# Side-chain swaps in a minibinder for a MarR-type protein

The binder covers a surface of helices, short strands and loops on an HTH marR-type domain-containing protein from Pseudomonadota. The patch mixes alanines and larger hydrophobic residues with polar and charged ones.

Target sequence: MHQMDQLGALMAQISRQYDRWAKQHGINYNILAVFYTLAAQGPCTQKQIGESWQLPKQTVFSVCRQLHAQGYLSFGLSSRDKREKTLHFTAHGAAFALPIVEQMQAMERQLFENFGEQAGTRLIEEMHRFTDVLAQTMFADHQ

Starting binder, 83 residues: MSEKGRKEEREERLERLKRLLRLAINLLANAEEQLEIVKEMEKDGEGDKEEVKEEIKEIEELIEVLENNIVILVIQIAEVEAQ

Co-folded model of the target and the binder:
Amino acid sequence: MHQMDQLGALMAQISRQYDRWAKQHGINYNILAVFYTLAAQGPCTQKQIGESWQLPKQTVFSVCRQLHAQGYLSFGLSSRDKREKTLHFTAHGAAFALPIVEQMQAMERQLFENFGEQAGTRLIEEMHRFTDVLAQTMFADHQ
Amino acid sequence: MSEKGRKEEREERLERLKRLLRLAINLLANAEEQLEIVKEMEKDGEGDKEEVKEEIKEIEELIEVLENNIVILVIQIAEVEAQ
Repeated sequence: MHQMDQLGALMAQISRQYDRWAKQHGINYNILAVFYTLAAQGPCTQKQIGESWQLPKQTVFSVCRQLHAQGYLSFGLSSRDKREKTLHFTAHGAAFALPIVEQMQAMERQLFENFGEQAGTRLIEEMHRFTDVLAQTMFADHQ
Repeated sequence: MSEKGRKEEREERLERLKRLLRLAINLLANAEEQLEIVKEMEKDGEGDKEEVKEEIKEIEELIEVLENNIVILVIQIAEVEAQ
């Protein structure tokens, strides 16, 4: 099997496992991404969420509309870019989301403890180097 | 349940409470910063007057809930530590 095919399959497997984990908590991967971003970074725009998680604009838009309709999020006026509203938790949304975000943080801490701290550091370093080489290889013609 | 099992369960509960407290404190700090920004908008007459007022009320409600949750978490942590 070609190495890029193997990498793609592993990345898809990670996303699928996170989606299964999220479903055990009554949500899905895309909702989890929104909750985590707001809990960790504070109020942010749909664009910032999409960029943080490499999610398509229409996916983020759809999820945020759903969460707003459910009373979990509000579109606020506290954006530094006044043409783009920030999303933030409602009181109801924070009460729902914070326990889920905490459990994800606990699971991820346990994951890297089980995987090995040195192995985790090397994984991140190799991925950084890989993405640099990928960009250089793909766009070597740009001057 | 063995004494080791009870100690491990207590430690796991304590760590969960501390993680929730840390998240609530972080979210409170962010909400307070957000409130300051929107109150500045109100002072400057920026944006729709009713939308600005509603945003302030919503953030204040969030802050109140977070403050209450933080108090409860501190009490729960103290109770677990006393066991």

All structures and outcomes here are computed, with no affinity measurements behind them. Each variant is compared with the parent, the best design so far. Swapped residues always belong to the binder.

## A31T

A31 lies in the first helix of the starting binder, which has no reliable placement on the target. What does threonine do here?

Prediction: The variant outperforms the start in silico and becomes the parent. It now docks, with T31 grazing target P43, though so light a contact hardly explains the gain.

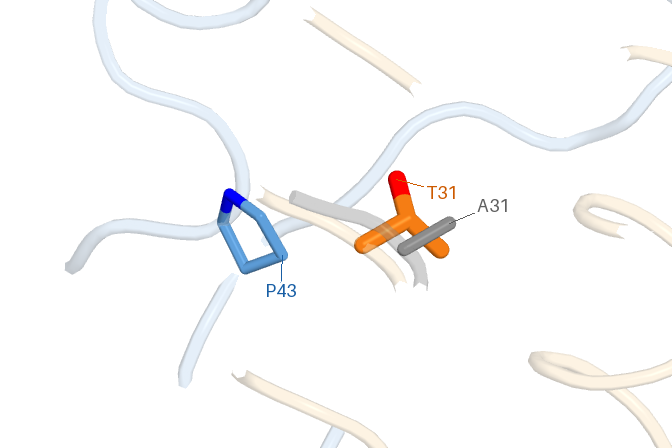
A31T beside target P43, with the old side chain gray, the new one orange and target residues blue. In every panel, a dashed line is a polar contact in that particular model; the text follows the consensus of the predictions, so the two can differ.

## L66I

L66, in the second helix, brushes target L98. Can its isomer stand in?

Prediction: Isoleucine underperforms in silico and is dropped. The pose becomes uncertain, perhaps because branching near the backbone suits the helix less well.

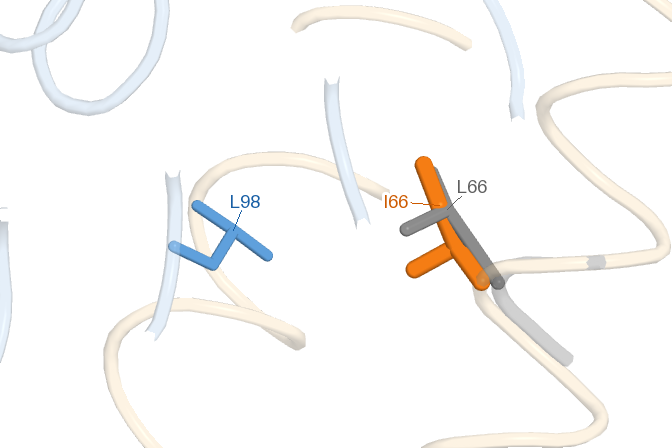
L66I with target L98.

## A24R, L27R, M41K and L62P

In the first helix, A24 grazes target L98, L27 rests on F89 and L98, and M41 meets L77 and S79. L62, in the second, contacts target F89. How do these swaps fare together?

Prediction: The set underperforms by a wide margin in silico and is discarded. No dependable pose remains. Charges against hydrophobic surface and a helix-breaking proline are plausible causes, but none is isolated.

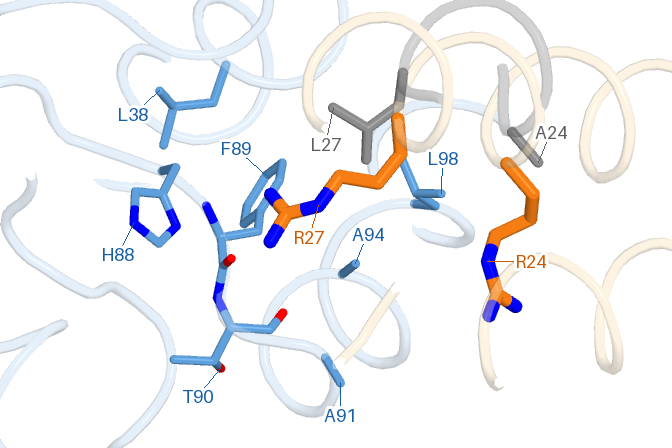
L27R and A24R overlaid on the parent's pose, near target residues including F89 and L98.

## R16K

R16, in the first helix, lies against target E102. Does the choice of positive residue matter?

Prediction: Lysine outperforms arginine in silico, giving a new parent. K16 still meets E102, while binder L23 gains target Q105 and binder M41 loses target S79. With charge conserved, the gain may reflect a small shift in docking.

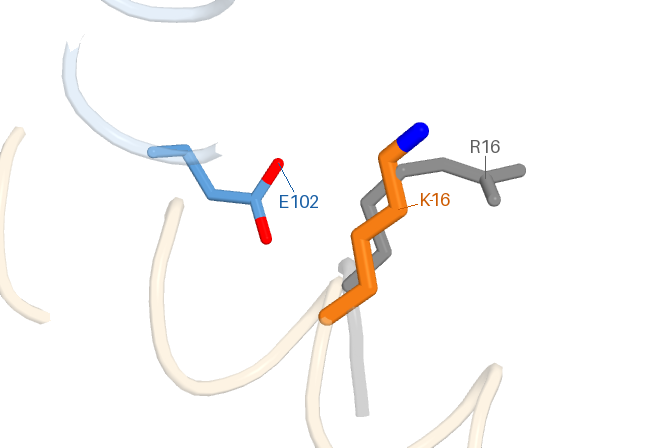
R16K with target E102.

## K16L

K16 contacts target E102. What happens with leucine in its place?

Prediction: This variant heavily underperforms in silico, so lysine stays. The binder loses its defined placement, suggesting that this acidic spot needs a positive partner.

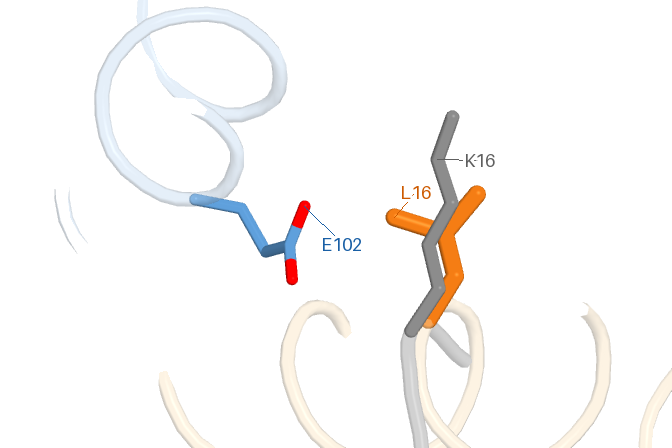
K16L with target E102.

## K16R, N26K, Q34M and E55Y

K16 meets target E102, and N26 hydrogen-bonds to the backbone of target A39 and A40. Q34 rests on target P43 and bonds to S78. E55, in the second helix, contacts target G76 and hydrogen-bonds to H88. What is the combined effect?

Prediction: The combination greatly underperforms in silico and is set aside, with no trustworthy pose. Removing the amides at 26 and 34 may be responsible, but simultaneous swaps leave that open.

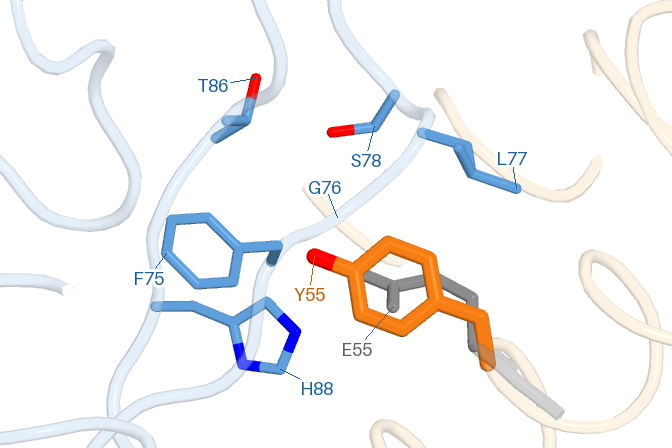
E55Y overlaid on the parent's pose, near target G76, L77, T86 and H88.

## L23I

L23, in the first helix, nestles against target V101, E102 and Q105. How does isoleucine compare?

Prediction: The two perform about equally in silico, and leucine is retained. I23 keeps those neighbours and adds target L98, so either aliphatic shape appears to fit.

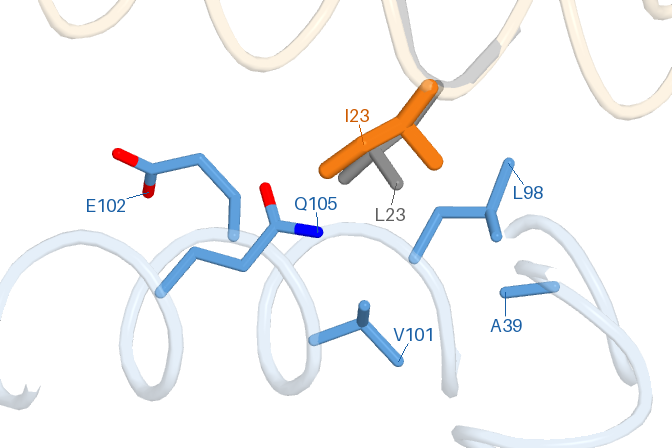
L23I with target A39, L98, V101, E102 and Q105.

## N26Y

N26 reaches from the first helix to hydrogen-bond with the backbone of target A39 and A40. What does tyrosine make of this site?

Prediction: It underperforms severely in silico, and N26 stays. Docking becomes unreliable, probably because a bulky ring cannot reproduce the compact amide's backbone bonds.

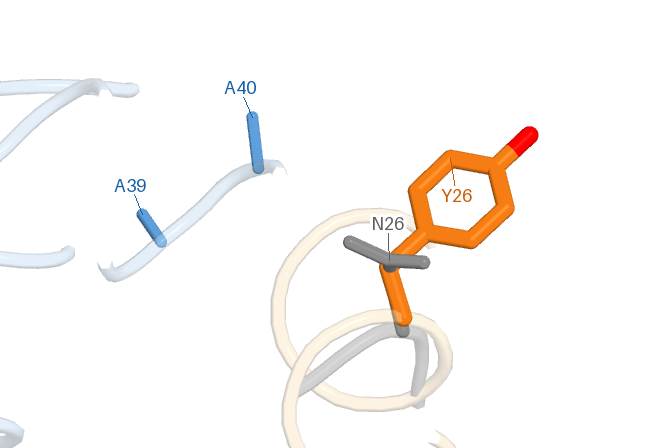
N26Y with target A39 and A40.

## V65Y

V65, in the second helix, touches target A91. How does a larger, aromatic residue do?

Prediction: Tyrosine far outperforms valine in silico and is carried forward. Y65 covers target A91, A94 and A95, whose small side chains likely offer a shallow platform for the ring. Binder K16 also gains a salt bridge to target E102.

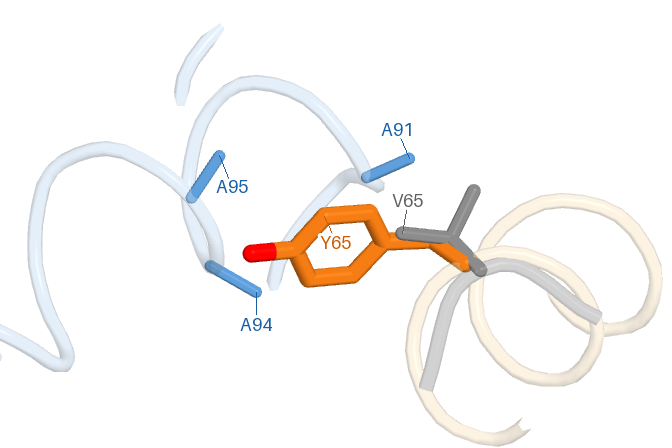
V65Y with target A91, A94 and A95.

## Y65E

Y65 spans target A91, A94 and A95. What follows from a swap to glutamate?

Prediction: The variant underperforms in silico and is not kept. E65 reaches only A91, and a carboxylate probably suits this nonpolar surface poorly. Binder K16 loses its salt bridge, and binder Q34 its hydrogen bond to the target L77 backbone.

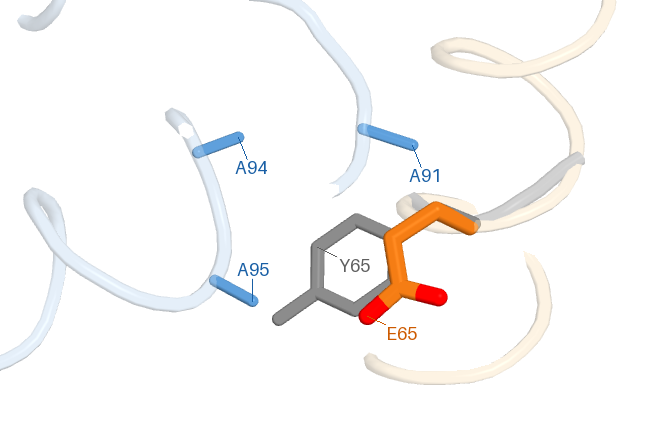
Y65E with target A91, A94 and A95.

## Q34V

Q34, in the first helix, lies on target P43 and bonds to the L77 backbone. Can valine fill the role?

Prediction: Valine underperforms badly in silico, leaving the parent unchanged. No convincing pose emerges. The short, branched side chain may lack glutamine's reach and polarity, and it also favors helices less.

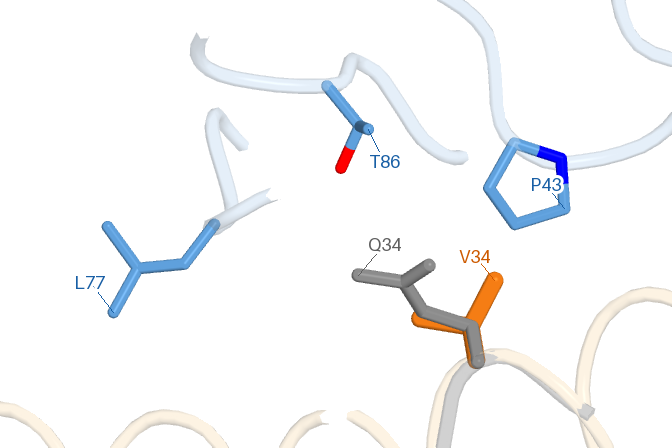
Q34V overlaid on the parent's pose, with target P43, L77 and T86.

## D44N, E55Y, I59L and E81K

D44, in the first helix, forms a salt bridge with target R80. In the second, E55 touches target G76, I59 meets H88, and E81 has no lasting target contact. How does this group compare with the parent?

Prediction: Together the swaps outperform it in silico, and all are adopted. Y55 lies across target G76, L77 and H88 and hydrogen-bonds to T86. L59 keeps the H88 contact, while N44 and K81 make no persistent ones.

Binder E58 now bonds to target H88. Binder N30 trades its Q41 backbone bond and G42 contact for a bond to the target A40 backbone, and Q34 loses its L77 bond. The ring's broader coverage of the strands may help, but no single swap can be credited.

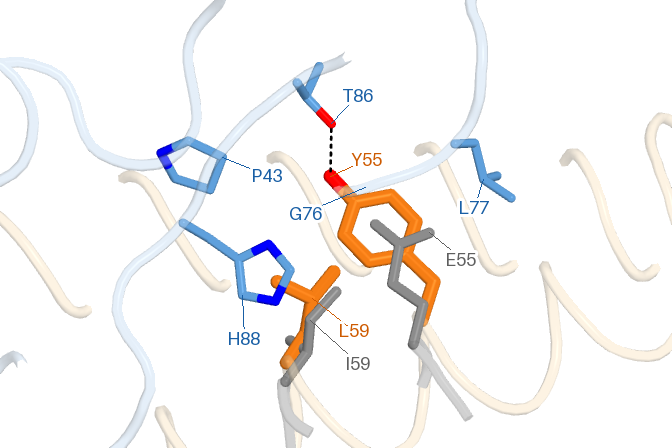
E55Y and I59L with target P43, G76, L77, T86 and H88.

## E58L

E58, in the second helix, presses against target H88 and hydrogen-bonds to it. What does leucine bring?

Prediction: The swap underperforms in silico and is left behind. L58 only skims target S74 and H88, and losing the bond to histidine is the likely cost. Binder N30 regains its Q41 bond and G42 contact, evidently without compensating.

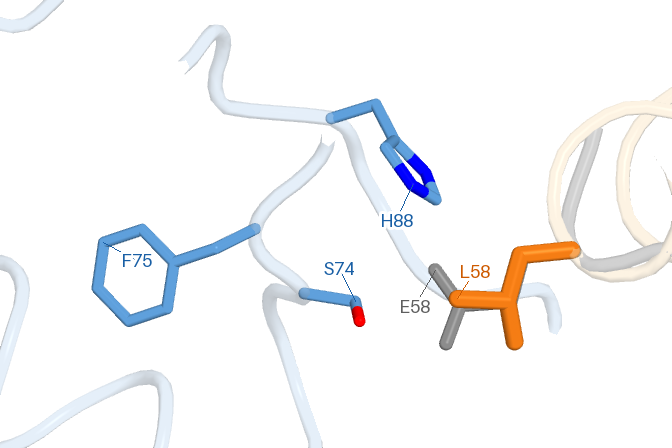
E58L with target S74, F75 and H88.

## E61D

E61, in the second helix, just reaches target A91. Does a shorter acid make a difference?

Prediction: Performance in silico is essentially level, and E61 remains. D61 grazes A91 too, as expected of a peripheral position, although binder V52 loses touch with target L77.

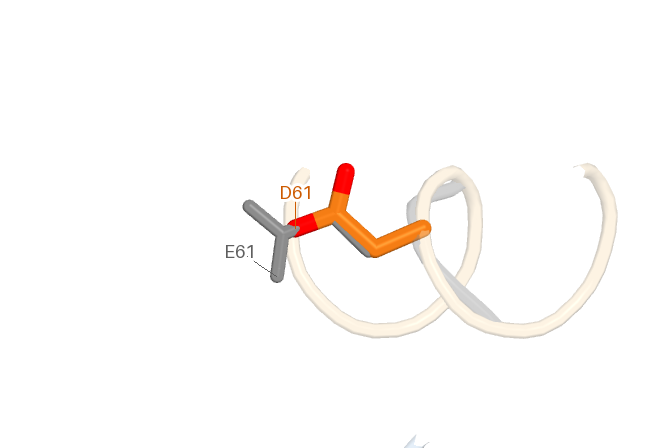
Close-up of E61D, with no target residue near enough to be drawn.

## K16R

K16 forms a salt bridge with target E102. How does arginine fare in this parent?

Prediction: It neither outperforms nor underperforms appreciably in silico, so lysine is kept. R16 contacts E102 without the salt bridge. Lysine's earlier advantage seems to depend on context, with positive charge the more consistent requirement.

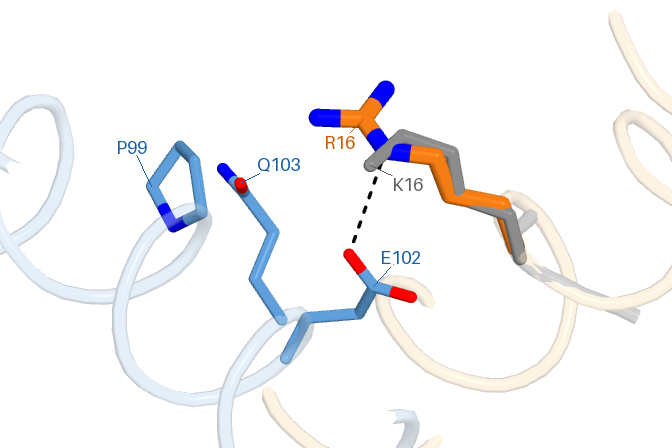
K16R with target P99, E102 and Q103.

## L23Y

L23 sits against target V101, E102 and Q105. What does an aromatic ring do here?

Prediction: The parent stands, as tyrosine underperforms in silico. Y23 adds target A39 to those contacts, but binder K16 loses its salt bridge. The extra bulk may nudge the helix out of position.

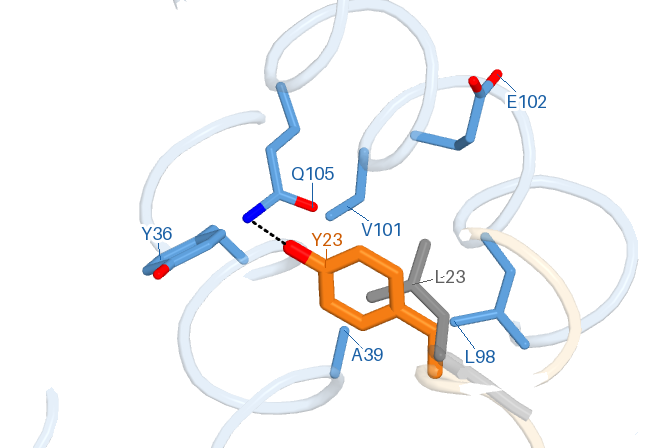
L23Y with target Y36, A39, L98, V101, E102 and Q105.

## L66R

L66 lightly touches target L98. What is the effect of arginine?

Prediction: The variant underperforms sharply in silico and is rejected. Its placement is unresolved. Since isoleucine also fared worse, leucine's shape and hydrophobicity may both matter, possibly for the binder's own fold. The faint target contact alone does not explain it.

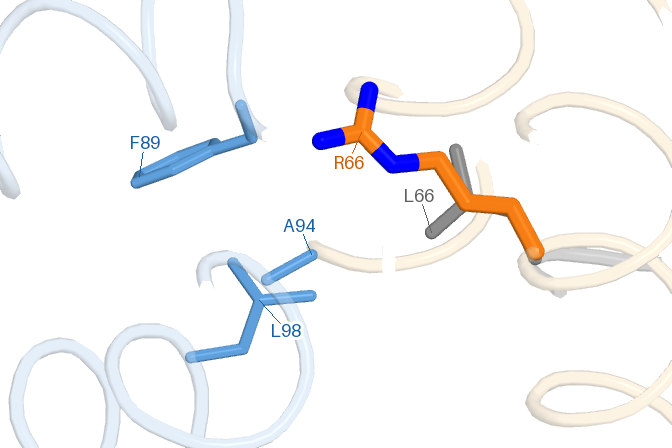
L66R overlaid on the parent's pose, with target F89, A94 and L98.

## The resulting design

The best design overall carries R16K, A31T, D44N, E55Y, I59L, V65Y and E81K. It far outperforms the start in silico, and its interface is predicted with confidence.

Final binder: MSEKGRKEEREERLEKLKRLLRLAINLLANTEEQLEIVKEMEKNGEGDKEEVKEYIKELEELIEYLENNIVILVIQIAEVKAQ

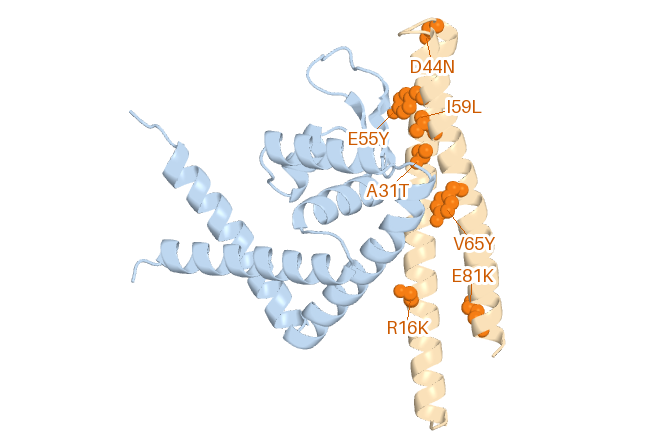
The final complex, with the target pale blue, the binder pale orange and side chains that differ from the start as orange spheres.

## What this target wants from a binder

Along the binder's first helix, the predictions favor a positive residue at 16 facing target E102, which binder R19 also pairs with. They favor leucine or isoleucine at 23, asparagine at 26 for the target A39 and A40 backbone, and glutamine at 34 over target P43.

Along the second, they favor tyrosine at 65 on the target's alanine patch, glutamate at 58 for target H88, and leucine at 66. Y55 covers the target strands, though its benefit is never tested alone. Binder L27, M41 and L62 supply hydrophobic contacts with target L98, L77 and F89, and these too are changed only as a group.

The predictions disfavor losing the charge at 16, a ring at 23 or 26, valine at 34, leucine at 58, glutamate at 65, and isoleucine or arginine at 66. Charges or proline among the hydrophobic contact positions also look best avoided.